User: Which surface of FliT, a flagellar protein from Gilvimarinus, does this minibinder cover?

Target: MTDDSTSGTADNSALARQFSLAIKASDELLQLASSERWQDFERQFRQRDALLQRIDAEVTGLLPLSEQDSVIISEKLKQLRELNDQILTVAERSKSAALGELAKDRSARKALAAYNKP

Starting binder: MKSARERIEEILAKMEEADEEGIDELLEEIEEILRSGKLDGEEVFFYRIRAKNQYYKLKFVRRFLRGEEAA

Predicted structure:
Amino acid sequence: MTDDSTSGTADNSALARQFSLAIKASDELLQLASSERWQDFERQFRQRDALLQRIDAEVTGLLPLSEQDSVIISEKLKQLRELNDQILTVAERSKSAALGELAKDRSARKALAAYNKP
Amino acid sequence: MKSARERIEEILAKMEEADEEGIDELLEEIEEILRSGKLDGEEVFFYRIRAKNQYYKLKFVRRFLRGEEAA
Repeated sequence: MTDDSTSGTADNSALARQFSLAIKASDELLQLASSERWQDFERQFRQRDALLQRIDAEVTGLLPLSEQDSVIISEKLKQLRELNDQILTVAERSKSAALGELAKDRSARKALAAYNKP
Repeated sequence: MKSARERIEEILAKMEEADEEGIDELLEEIEEILRSGKLDGEEVFFYRIRAKNQYYKLKFVRRFLRGEEAA
């Protein structure tokens, strides 16, 4: 009990909290992408972009991070990357589904297939 | 002549190998193509998502991992 000296003094959580807000915004973006609410998604994406830009600027003033902060931030970055990958997966699936619907409606238009080649 | 889509894919690939200043320039290059009107609005939107996500991933990784070198 008396050896618990690290509690509350290493609580420089402003950066970690900002990353947590970016994670929450990304979860909301994933929900909007899953619902194909792309207009709302675009607005929220701009807001998250501004937040990430602020985080990037603040990180410069905090480098090098302590080992404890580095672990915390790395975990949050991992979560953020995983959400971003999921958002991209959903977006790609929606694009494929939309192309399939258009082909069905237009009796297999070849131009649509050409559009789909990266 | 490369399509706008092909140009963006090439720039995204270059971004993986670029240094910190390079990824800023490459992102701006992508944005110029997205604003050119050569892609449908839906494609512009999806490419912006990909470009921005990759940009910040690389930016943060380089900031945290490069601190040992860039100090």

Expert: It covers a long, helical surface, with hydrophobic patches around target Phe41 and Phe19 and a polar stretch around Arg48 and Asp49. The binder lays its third helix along it. All structures and binding effects here are predicted rather than measured.

User: With that binder as the baseline, what does mutating it by Glu42→Pro/Ala71→Val do?

Expert: It ranks worse. Neither original residue has a steady target contact, and the variant cannot be placed reliably, so contacts do not explain the drop.

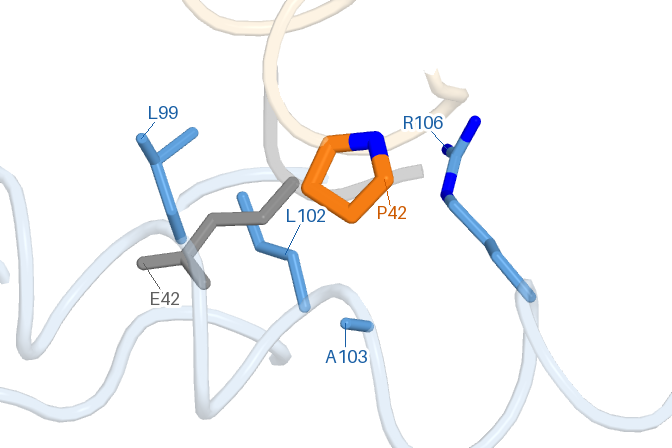
Glu42→Pro near target Leu99 and Leu102, with the old side chain gray, the new one orange and target residues blue. The close-ups each come from a single predicted structure, whose polar contacts are dashed; the description keeps to bonds found in a majority of the models.

User: What about Ile49→Val/Leu65→Phe?

Expert: The ranking is about the same. The shorter Val49 keeps target Phe45 and trades Phe41 for Leu88. Phe65 newly reaches target Ser70 and Ser74, while binder Phe46 loses target Ala91. Gains and losses may cancel, and the baseline stays.

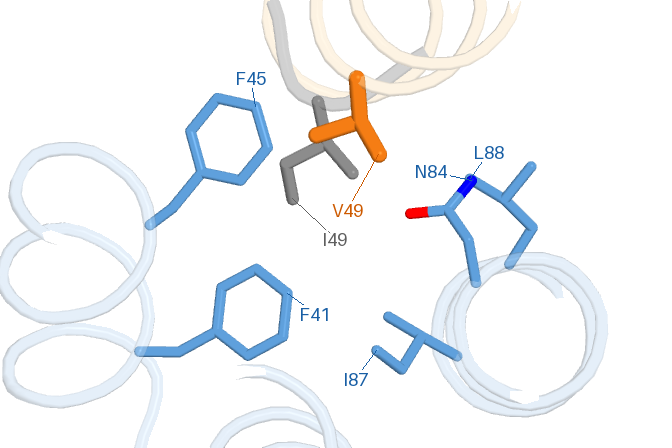
Ile49→Val beside target Phe41, Phe45 and Leu88.

User: And Phe45→Tyr/Arg63→His?

Expert: This step ranks far worse, with no dependable pose. In the baseline, binder Phe45 rests against target Trp38, Phe41 and Glu42, and Arg63 forms a salt bridge with target Asp56. Burying a hydroxyl or losing the positive charge could be responsible.

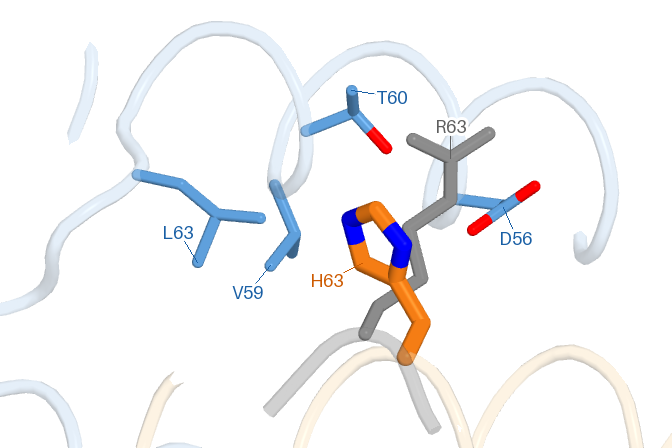
Arg63→His beside target Asp56 and Val59.

User: How does Arg5→Gln/Phe45→His/Lys57→Arg/Arg63→Glu fare?

Expert: It also ranks far worse, and its placement is uncertain. Histidine makes a hydrophobic contact more polar, and Glu63 might repel target Asp56, but none of the four mutations can be singled out.

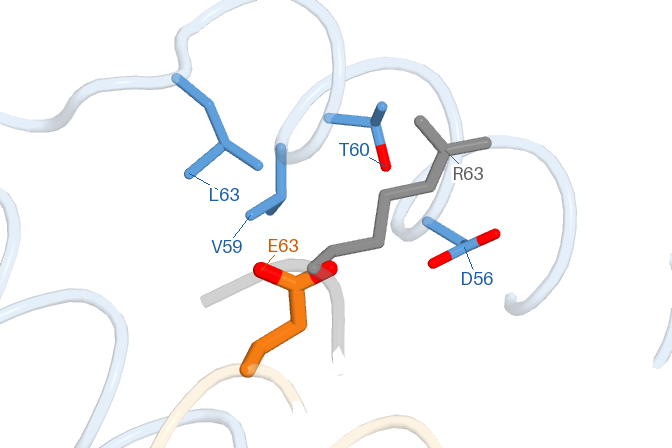
Arg63→Glu near target Asp56 and Thr60.

User: What happens with Ile49→Val/Phe64→Ile?

Expert: The pair ranks far worse and yields no trustworthy pose. Ile49 touches target Phe41 and Phe45, while Phe64 lies among target Phe19, Val59, Ile73 and nearby leucines. Trimming both together may remove too much packing in this baseline.

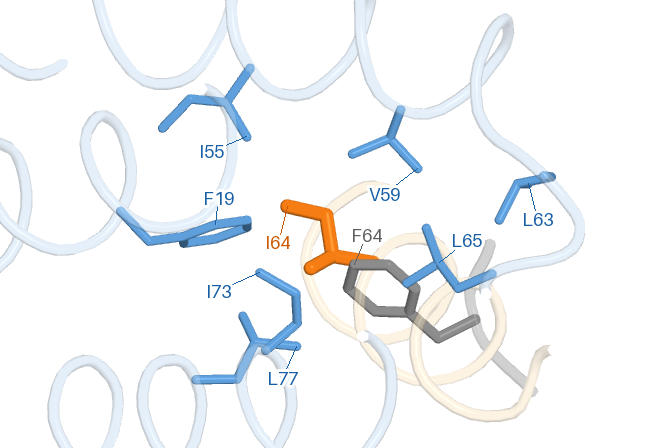
Phe64→Ile laid onto the earlier design's pose, among target Phe19, Val59 and Ile73.

User: And Glu43→Tyr/Arg48→Ile?

Expert: That ranks far worse. Glu43 only grazes target Lys95, as Arg48 does target Phe45. With such light contacts and no reliable pose for the variant, the cause is unclear.

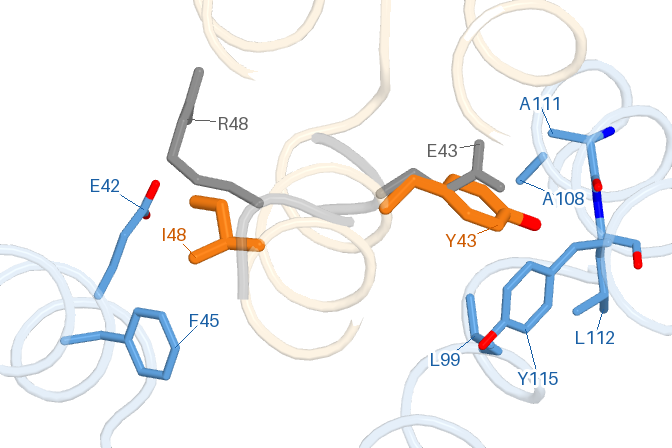
Glu43→Tyr/Arg48→Ile with target Glu42, Phe45, Leu112 and Tyr115.

User: What does Phe46→Val/Asn53→Phe/Phe60→Val/Arg63→Lys do?

Expert: It ranks far worse, leaving the pose unresolved. Baseline Phe46 contacts target Trp38, Ala91 and Lys95, Phe60 nestles among target Phe19, Leu52, Ile55 and Leu77, and Asn53 hydrogen-bonds to target Arg48. Losing both rings and that bond is plausibly too costly.

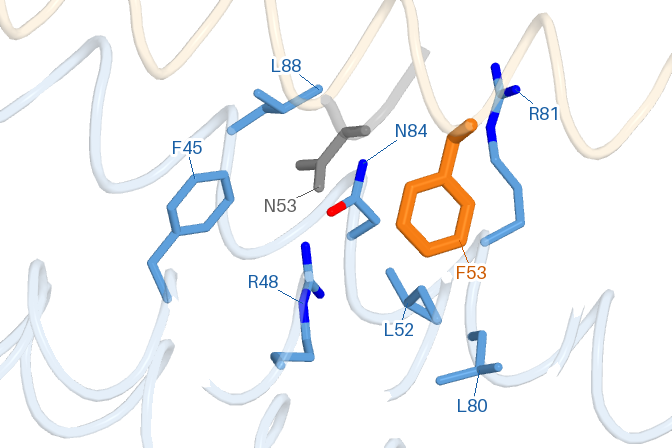
Asn53→Phe near target Arg48 and Asn84.

User: How about Lys57→Gln/Ala71→Val?

Expert: This ranks better and becomes the baseline. Gln57 lies against target Arg81 as lysine did, perhaps with less charge repulsion, while Val71 makes no steady contact. Binder Lys59 gains a salt bridge to target Asp56, Ile49 reaches target Leu88, Phe46 exchanges target Trp38 for Glu92, and Arg63 loses target Leu63. Neither mutation's share is isolated.

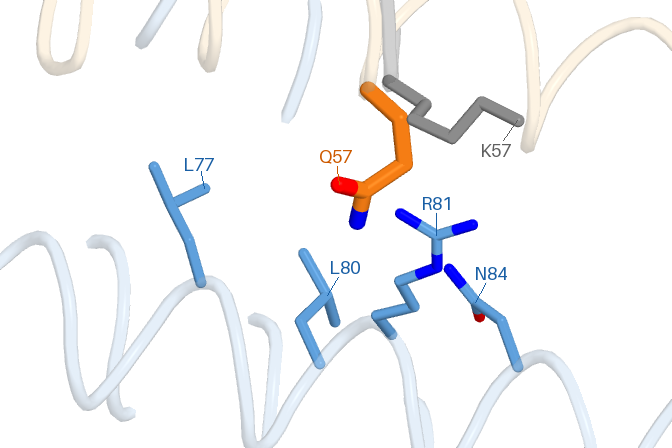
Lys57→Gln beside target Leu77 and Arg81.

User: And Glu42→Trp alone?

Expert: It ranks better and is carried forward. Glutamate touches target Ala98 in the baseline, whereas tryptophan lies against target Lys95. Its broad ring probably suits the hydrocarbon part of that lysine.

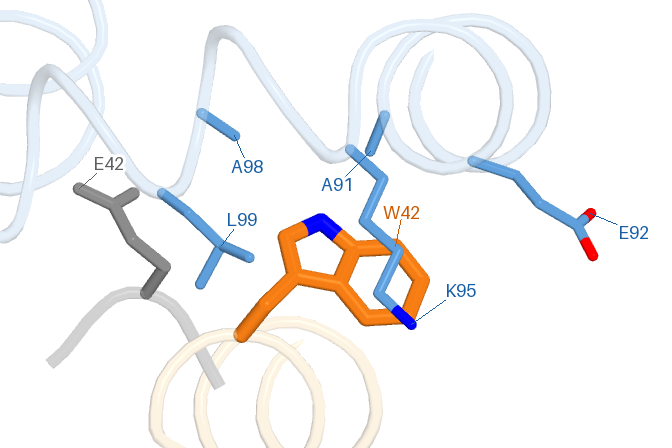
Glu42→Trp near target Lys95 and Ala98.

User: What comes of Phe46→His?

Expert: The design ranks worse. Phenylalanine presses against target Leu88, Ala91 and Glu92, but histidine only brushes Leu88, Glu92 and Lys95. A smaller, more polar ring seems to fill this site poorly.

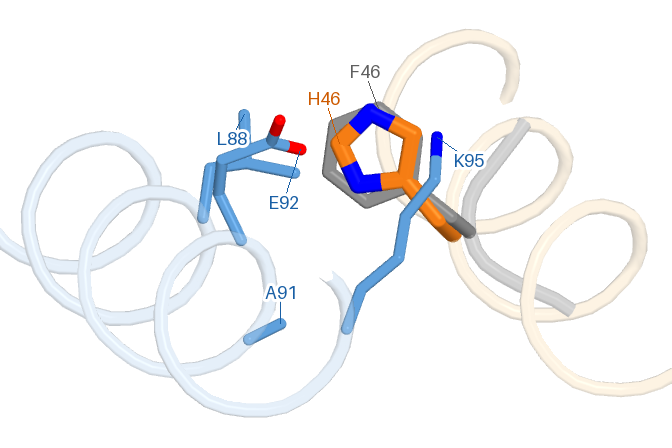
Phe46→His beside target Leu88, Ala91 and Glu92.

User: And Gly37→Arg?

Expert: The ranking hardly moves, so glycine stays. Neither residue makes a lasting target contact from this binder loop. Arg63 loses a hydrogen bond to target Thr60, apparently at little cost.

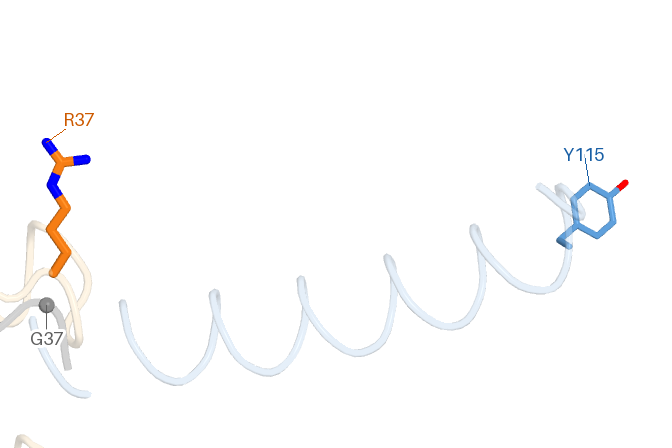
Gly37→Arg with target Tyr115.

User: What about Ile49→Asn?

Expert: This single mutation ranks far worse, with no convincing pose. Isoleucine sits among target Phe41, Phe45 and Leu88. An amide there would probably shed water without finding replacement hydrogen bonds.

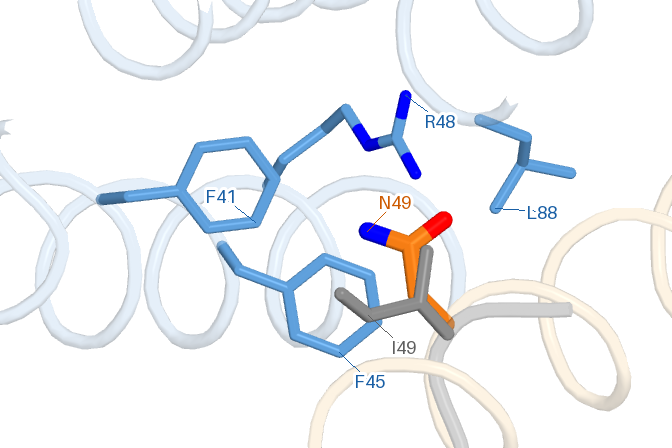
Ile49→Asn among target Phe41, Phe45 and Leu88.

User: How does Arg63→Lys/Phe64→Ile do?

Expert: It ranks better, and both mutations join the baseline. Lys63 keeps the salt bridge to target Asp56 and leans on Val59 and Thr60, replacing arginine's hydrogen bond to Thr60. Ile64 retains only target Ile73 from the ring's many partners. Meanwhile, Phe60 gains target Val59 and Tyr56 engages target Asp49 more fully, though binder Lys59 and Leu65 lose some packing.

The helix may settle differently. Ile64 also appears in the earlier, far worse pair with Val49, so its effect seems to depend on the surrounding sequence.

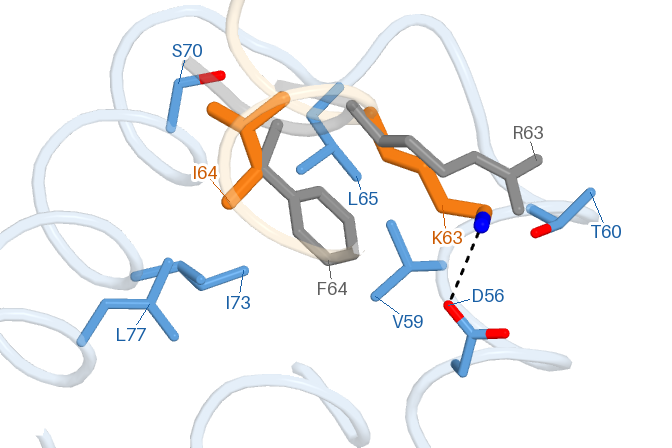
Arg63→Lys/Phe64→Ile near target Asp56, Val59 and Ile73.

User: And Glu43→Asp/Ile49→Val?

Expert: This step ranks about level and is not kept. Asp43 turns a glancing contact with target Lys95 into a salt bridge. That may be offset by Val49 losing target Leu88 and Gln57 losing its hydrogen bond to the backbone of target Leu77.

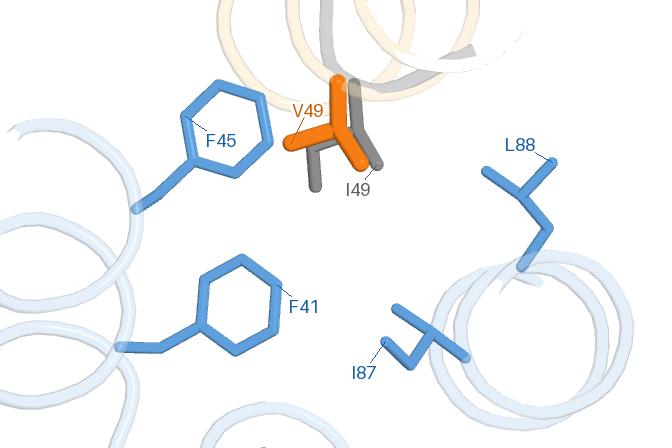
Ile49→Val near target Phe41, Phe45 and Leu88.

User: What about Ile49→Val/Phe60→Leu?

Expert: That combination ranks worse. Val49 keeps all of isoleucine's partners, but Leu60 loses target Leu52 and Ile55. The missing ring is the likelier cause, since leucine spans less of this hydrophobic patch.

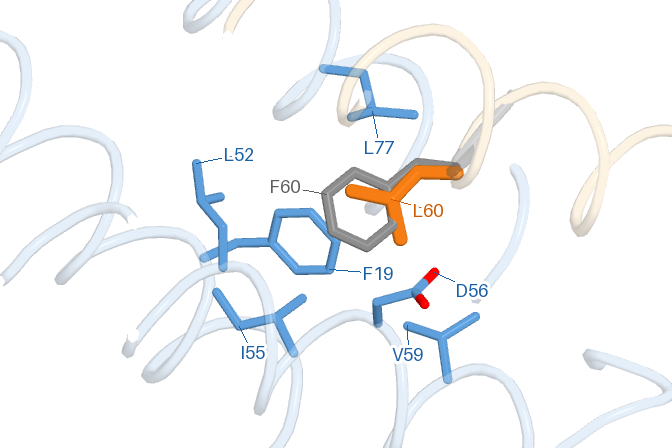
Phe60→Leu among target Phe19, Leu52 and Ile55.

User: And Phe46→Asn/Lys52→Arg/Tyr56→Asn/Phe60→His?

Expert: It ranks far worse and cannot be positioned with confidence. Both phenylalanines give way to polar residues at hydrophobic sites. Lys52's salt bridge and Tyr56's hydrogen bonds, all to target Asp49, may also be disturbed.

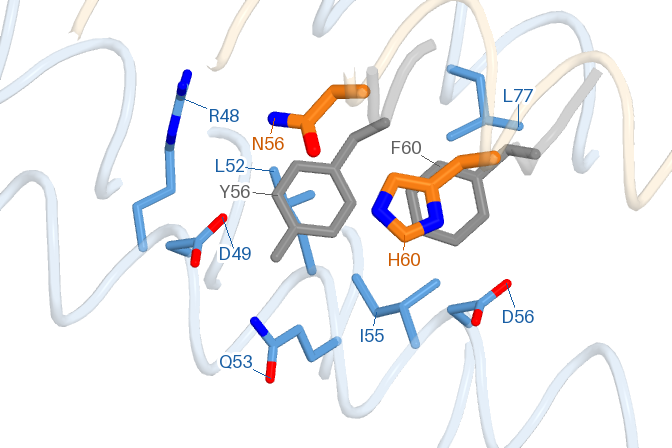
Tyr56→Asn/Phe60→His near target Asp49, Leu52 and Asp56.

User: What does Trp42→Pro/Arg50→Lys/Tyr56→His/Ala70→Gln do?

Expert: It ranks better and becomes the baseline. Pro42 keeps target Lys95 and exchanges Trp38, Ala91 and Ser94 for Ala98, Leu99 and Leu102. Binder Asp40 now touches those leucines too and forms a salt bridge with target Arg106. Lys50 stays on target Leu88, His56 keeps a hydrogen bond to target Asp49 with fewer contacts than tyrosine, and position 70 remains without a steady partner.

Proline near the helix's start may help position the preceding loop. However, it also appears in the first step, which ranks worse, so it cannot take the credit alone.

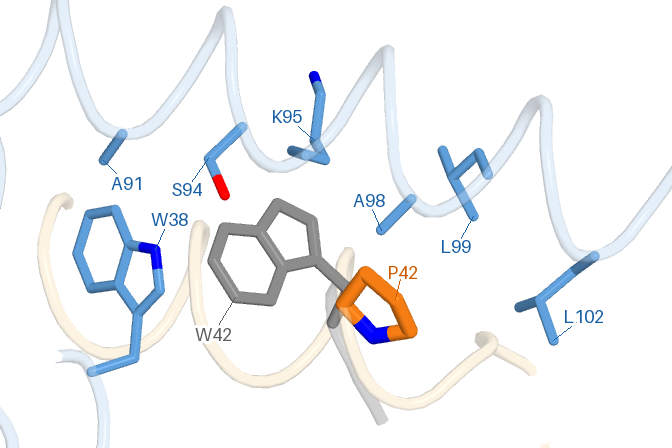
Trp42→Pro beside target Trp38, Lys95, Leu99 and Leu102.

User: Which design is best overall?

Expert: This latest baseline, which ranks far better than the start and has a confidently predicted interface. It carries Glu42→Pro/Arg50→Lys/Tyr56→His/Lys57→Gln/Arg63→Lys/Phe64→Ile/Ala70→Gln/Ala71→Val.

Final binder: MKSARERIEEILAKMEEADEEGIDELLEEIEEILRSGKLDGPEVFFYRIKAKNQYHQLKFVRKILRGEEQV

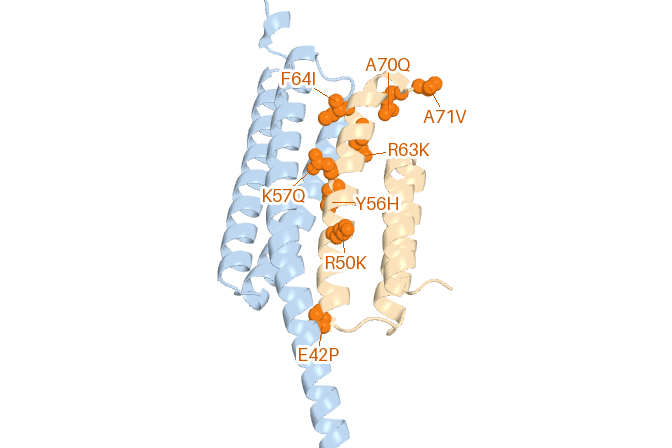
The final complex, with the target pale blue, the binder pale orange and side chains that differ from the start as orange spheres.

User: So what does this target want from a binder?

Expert: The predictions favor a helix with hydrophobic anchors flanking a polar middle. Binder Phe45, Phe46 and Ile49 cover the patch around target Phe41 and Leu88, while Phe60 fills the one around target Phe19 and Leu52. Between them, the favored design offers Lys52 and a hydrogen-bonding ring at 56 to target Asp49, Asn53 to target Arg48, and neutral Gln57 to target Arg81. At the ends, it has a positive residue at 63 for target Asp56, and Pro42 with Asp40 reaching toward target Leu102 and Arg106.

The predictions argue against polar residues at binder positions 46 and 49 and, less directly, against replacing Phe45, shrinking Phe60 or removing the positive charge at 63. Val49, Ile64 and Pro42 have mixed outcomes and need judging alongside the mutations that accompany them.